The target was head completion protein gp16.

Target sequence: MYEEFPDVITFQSYVEQSNGEGGKTYKWVDEFTAAAHVQPISQEEYYKAQQLQTPIGYNIYTPYDDRIDKKMRVIYRGKIVTFIGDPVDLSGLQEITRIKGKEDGAYVG

Starting minibinder sequence: MSREVREIAELLSEGRGSEELAQDIAILVKVWVRNYDDPSEFARNMIRQLLRNHGLPPPGSEEGEAELARKVEELLRRAKEEYLREKRAQ

All structures and binding outcomes described here were predicted by computation, and none was measured.

The first design carried Glu86Thr, at a position in the binder's fourth helix that had no lasting contact with the target. With this swap introduced, binding was predicted to weaken. The complex could not be modelled reliably, so no contacts could explain the drop. The starting binder remained the parent sequence.

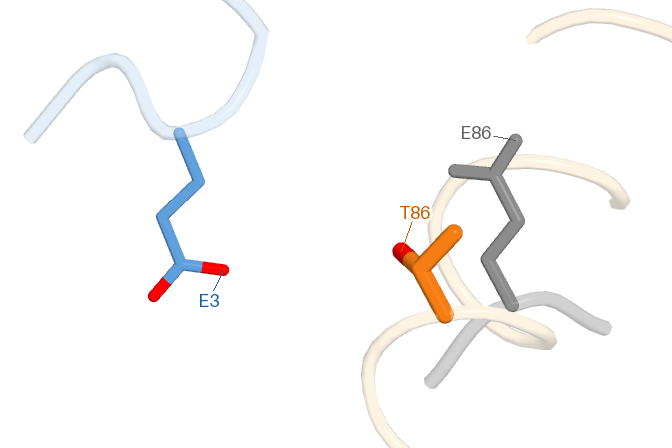
Glu86Thr is shown with target Glu3, with the old side chain in gray, the new one in orange and the target residue in blue. The close-ups each come from a single predicted structure, whose polar contacts are dashed; the text follows the consensus of the predictions, so the two can differ.

Gln90Arg changed the binder's C-terminal residue, which had only grazed target Glu3. The swap was computed to be about neutral for binding and was not kept. Arg90 formed a salt bridge with Glu3, but binder Leu28, Lys30 and Met46 each lost some packing, which may have offset it.

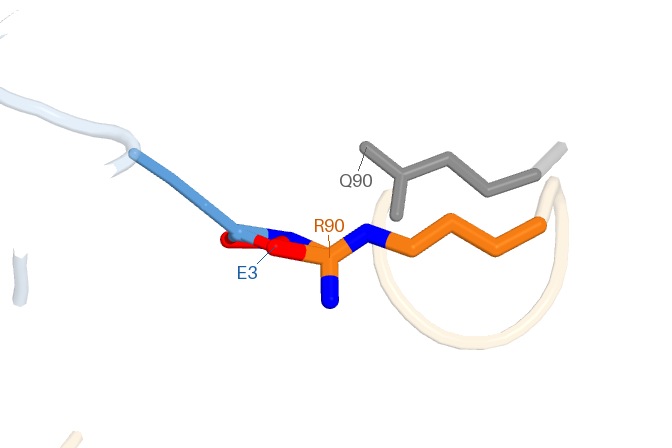
Gln90Arg is shown with target Glu3.

Asn45Glu put an acid in the binder's third helix, where the asparagine had made no consistent target contact. Given this swap, the design was expected to surpass the parent sequence by a wide margin, and it took over as parent. Glu45 had no regular partner either. Elsewhere, binder Gln23 traded packing against target Tyr61 for hydrogen bonds to target Asn59 and the Pro40 backbone, and the backbone of binder Asp24 gained a hydrogen bond to Tyr61. The benefit may therefore have come indirectly, through how the binder sat.

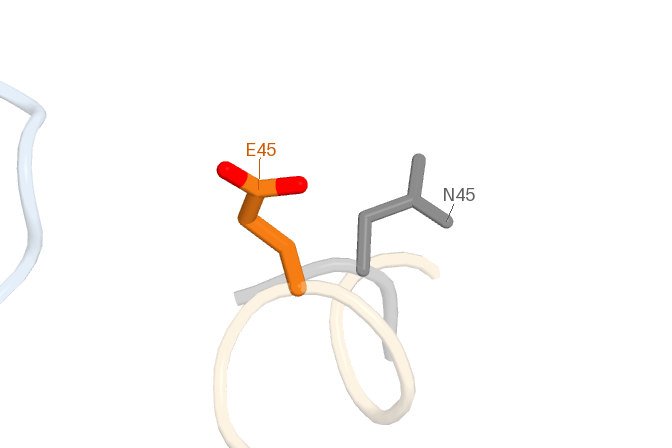
Asn45Glu is shown with no target residue near enough to draw.

Trp32Asn shrank a residue in the binder's second helix that had rested against target Ser91 and hydrogen-bonded to target Glu95. As long as it carried this swap, the binder was predicted to underperform the parent sequence badly, and the swap was dropped. No dependable binding mode emerged. Asparagine was probably too small to replace the indole's surface or reach.

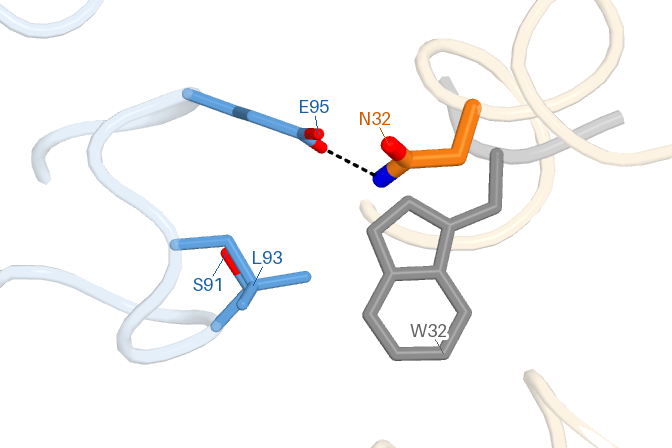
Trp32Asn is shown with target Ser91, Leu93 and Glu95.

Asn35Arg lengthened a side chain at the end of the binder's second helix that had just brushed target Glu95. With arginine introduced, binding was predicted to improve, and this design became the parent sequence. Arg35 also made only glancing contact with Glu95, so direct contacts did not explain the gain. Longer-range attraction to this acidic part of the target may have contributed.

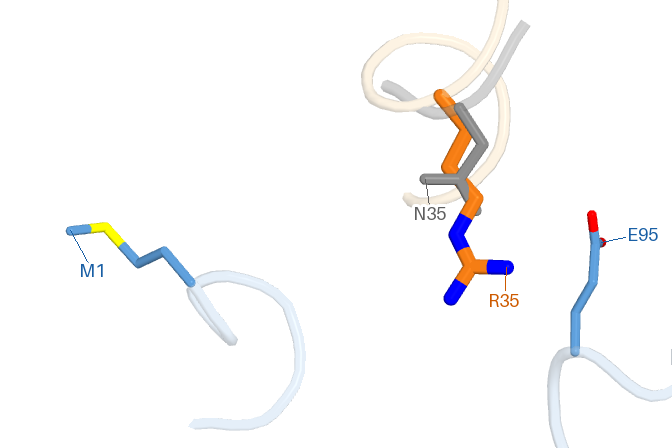
Asn35Arg is shown with target Met1 and Glu95.

Asp24Tyr replaced a second-helix aspartate that had hydrogen-bonded to Tyr61, packed against Leu90 and formed a salt bridge with Arg98 on the target. The swap was a large loss for predicted binding and was discarded. The binder could no longer be placed with confidence. A bulky, neutral ring could not keep the salt bridge and probably crowded a site suited to a small carboxylate.

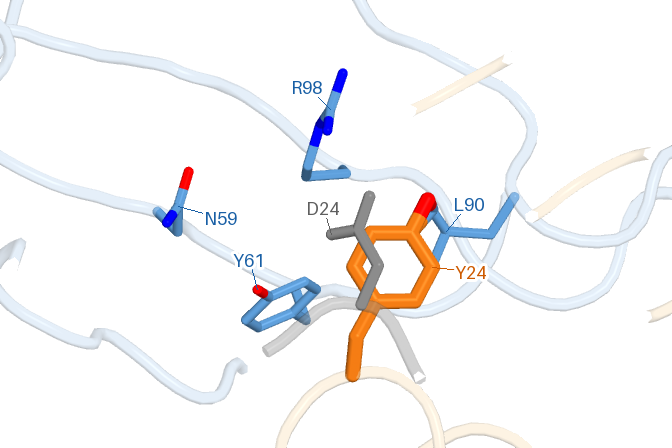
Asp24Tyr is shown with target Asn59, Tyr61, Leu90 and Arg98.

Glu19Lys+Arg35Lys altered both ends of the binder's second helix, where Glu19 had leaned on target Ser42 and Arg35 had skimmed target Glu95. Given both swaps, the design was expected to fall short of the parent sequence, and neither was kept. Lys35 made a salt bridge with Glu95, but Lys19 found no lasting contact, and binder Gln23 lost its hydrogen bonds to the backbone of target Pro40 and Ile41. Loosening at the start of the helix may have outweighed the new bridge, although neither swap was tested alone.

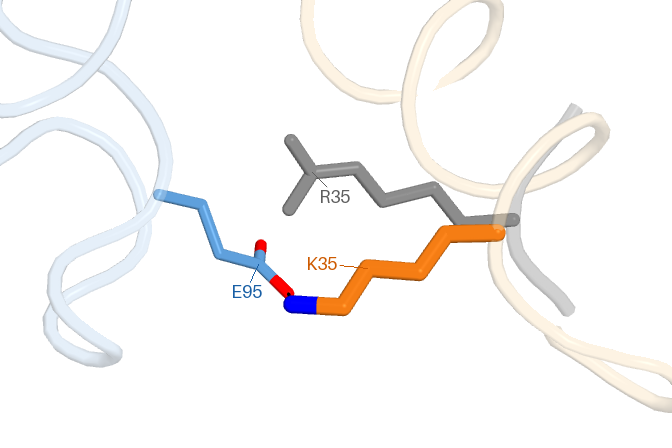
Arg35Lys is shown with target Glu95.

Glu20Arg reversed the charge of a second-helix residue that had formed a salt bridge with target Lys100. With this swap included, the binder was predicted to underperform the parent sequence, which stayed in place. Arg20 lay against Lys100, probably turning attraction into repulsion. Farther away, binder Trp32 lost its contacts with target Ser91 and Glu95.

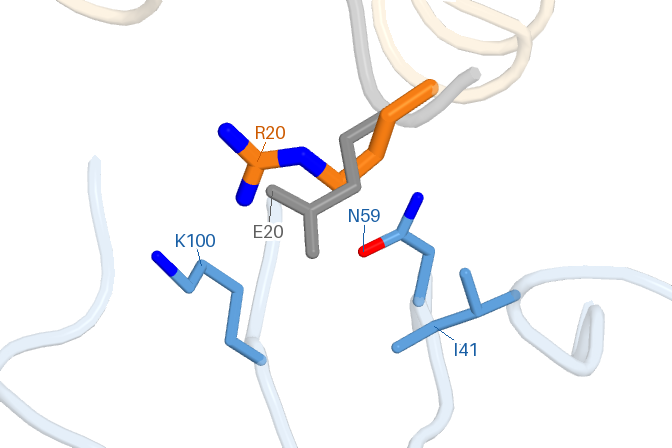
Glu20Arg is shown with target Ile41, Asn59 and Lys100.

Trp32Asn was next made in the parent sequence containing Arg35, where the tryptophan still touched target Ser91 and hydrogen-bonded to target Glu95. Once the swap was introduced, binding was predicted to weaken sharply, and tryptophan was retained. Again no reliable arrangement of the complex emerged, suggesting that binder Arg35 could not compensate for the missing ring.

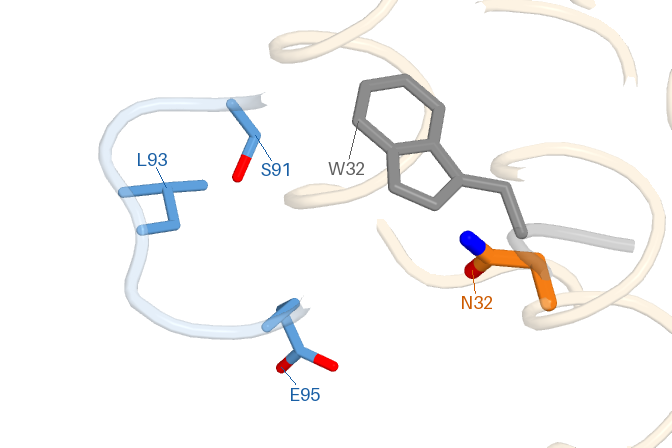
Trp32Asn is shown alongside target Ser91, Leu93 and Glu95.

Ile27Met changed a residue midway along the binder's second helix that had packed against target His37 and Tyr61. The swap was a gain for predicted binding and joined the parent sequence. Met27 kept both partners and also reached target Glu4, Phe5 and Leu90. Its longer, unbranched side chain probably followed this largely aromatic and nonpolar surface better than isoleucine could.

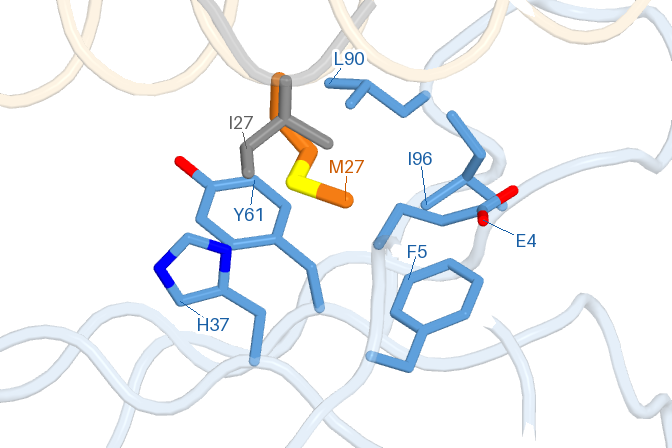
Ile27Met is shown with target Glu4, Phe5, His37, Tyr61, Leu90 and Ile96.

Phe42Trp enlarged a ring in the binder's third helix that had no persistent target contact. Given this swap, the design was expected to fall far short of the parent sequence, and it was set aside. Trp42 scarcely reached target Glu95. Binder Glu20 gained a salt bridge with target Arg98, but binder Met27 lost target Leu90, and binder Asp24 and Gln49 each lost a hydrogen bond. The extra bulk may have shifted the binder's helices.

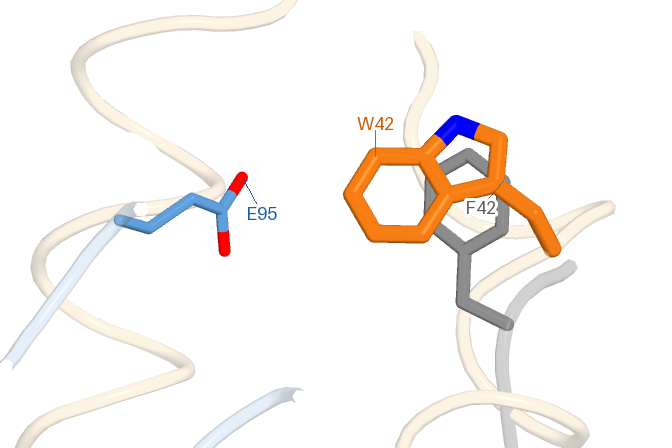
Phe42Trp is shown with target Glu95.

Arg34Asp replaced a second-helix arginine that had formed a salt bridge with target Glu3 and lain against target Glu4. As long as aspartate was present, the binder was predicted to trail far behind the parent sequence, so arginine stayed. The bridge disappeared and Asp34 sat close to Glu4, where the two negative charges probably repelled each other.

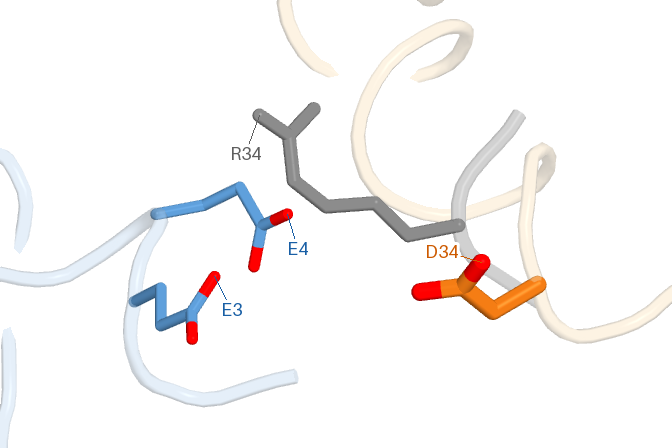
Arg34Asp is shown with target Glu3 and Glu4.

Gln49Ser+Asn53Tyr changed neighbouring turns of the binder's third helix. Gln49 had hydrogen-bonded to the backbone of target Asp89 and touched target Ser91 and Gly92, while Asn53 had touched target Val88 and hydrogen-bonded to the backbone of target Leu90. With the pair introduced, binding was predicted to improve, and both entered the parent sequence. Ser49 now bonded to the Leu90 backbone, and Tyr53 lay against Val88. Binder Met27, Arg35 and Tyr36 gained packing with target Ile96, Tyr2 and Leu93, respectively, although losses included the hydrogen bond from binder Trp32. Serine may have taken over the polar role while tyrosine offered more packing surface, but neither could be credited alone.

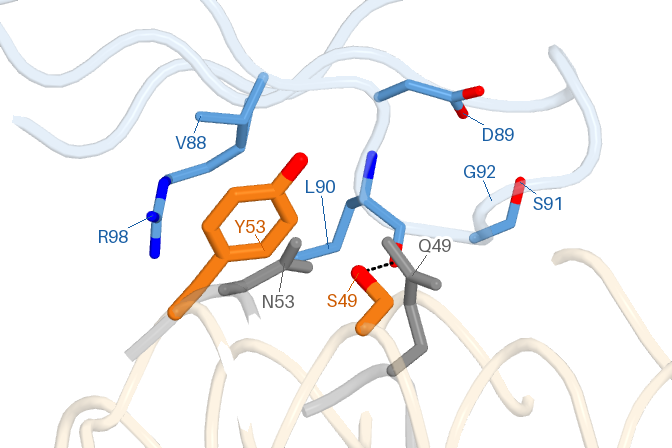
Gln49Ser+Asn53Tyr is shown with target Val88, Asp89, Leu90, Ser91, Gly92 and Arg98.

Met27Phe+Arg34Ile altered the binder's second helix, where Met27 had contacted target Phe5, His37, Tyr61 and Ile96, and Arg34 had paired with target Glu3 and touched Glu4. Together the swaps were a large loss for computed binding and were not carried forward. Phe27 kept the methionine's partners and added Glu4, while Ile34 touched both glutamates without a salt bridge. Losing the positive charge was a plausible cause, consistent with Arg34Asp, but the rigid ring may also have cost something.

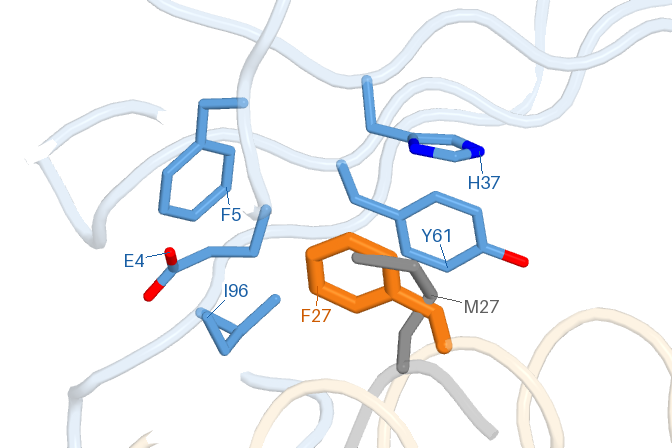
Met27Phe is shown with target Glu4, Phe5, His37, Tyr61 and Ile96.

Arg35His replaced a binder arginine that by now packed against target Tyr2 and Glu4 and formed a salt bridge with the latter. With histidine included, the binder was expected to underperform the parent sequence, which was retained. His35 touched target Met1 and hydrogen-bonded to Glu4, and binder Arg34 lost its packing against Glu4. A shorter, mostly neutral side chain probably suited this acidic patch less well.

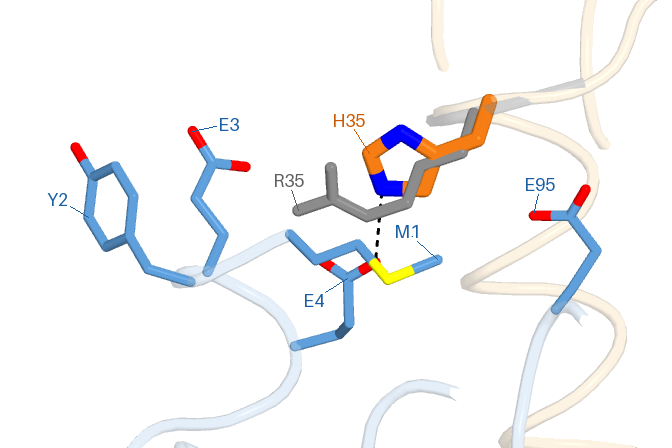
Arg35His is shown with target Met1, Tyr2, Glu3, Glu4 and Glu95.

Phe42Trp was then made in the parent sequence containing Ser49 and Tyr53, where binder Phe42 rested against target Leu93. With the swap introduced, binding was predicted to weaken, and phenylalanine stayed. Trp42 still touched Leu93, but binder Tyr36 and Glu41 no longer did, and binder Val31 lost target Ile96. Despite some new contacts elsewhere, the larger ring seemed to displace its neighbours.

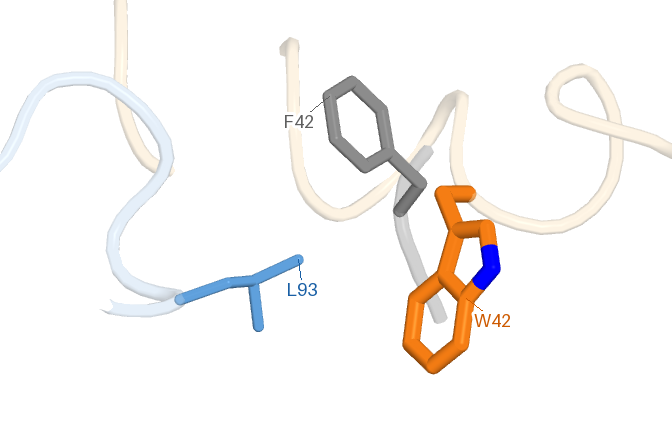
Phe42Trp is shown with target Leu93.

The best design overall carried Ile27Met+Asn35Arg+Asn45Glu+Gln49Ser+Asn53Tyr. It was predicted to bind far better than the starting binder, and its interface was modelled with confidence.

Final sequence: MSREVREIAELLSEGRGSEELAQDIAMLVKVWVRRYDDPSEFAREMIRSLLRYHGLPPPGSEEGEAELARKVEELLRRAKEEYLREKRAQ

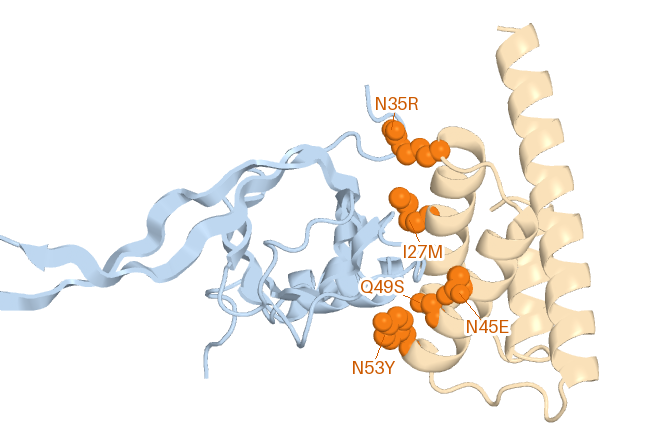
The whole final complex is shown with the target in pale blue, the binder in pale orange and the side chains that differ from the start as orange spheres.

Taken together, the predictions favored a second helix with an acidic start, a nonpolar middle and a basic end. Binder Glu20 and Asp24 paired with target Lys100 and Arg98, and Asp24 also hydrogen-bonded to target Tyr61. A flexible methionine at binder position 27 covered target Phe5, His37, Tyr61 and Ile96, while arginines at 34 and 35 met target Glu3 and Glu4. Tryptophan was strongly preferred to asparagine at binder position 32, although it was not among the final contacts.

On the binder's third helix, the predictions favored Phe42 and Glu45 beside target Leu93, with Ser49 and Tyr53 together supplying a hydrogen bond to the target's Leu90 backbone and packing against its Val88. They disfavored charge reversal at binder positions 20 and 34, tyrosine at 24, histidine at 35, tryptophan at 42 and threonine at 86, as well as the pairs Glu19Lys+Arg35Lys and Met27Phe+Arg34Ile.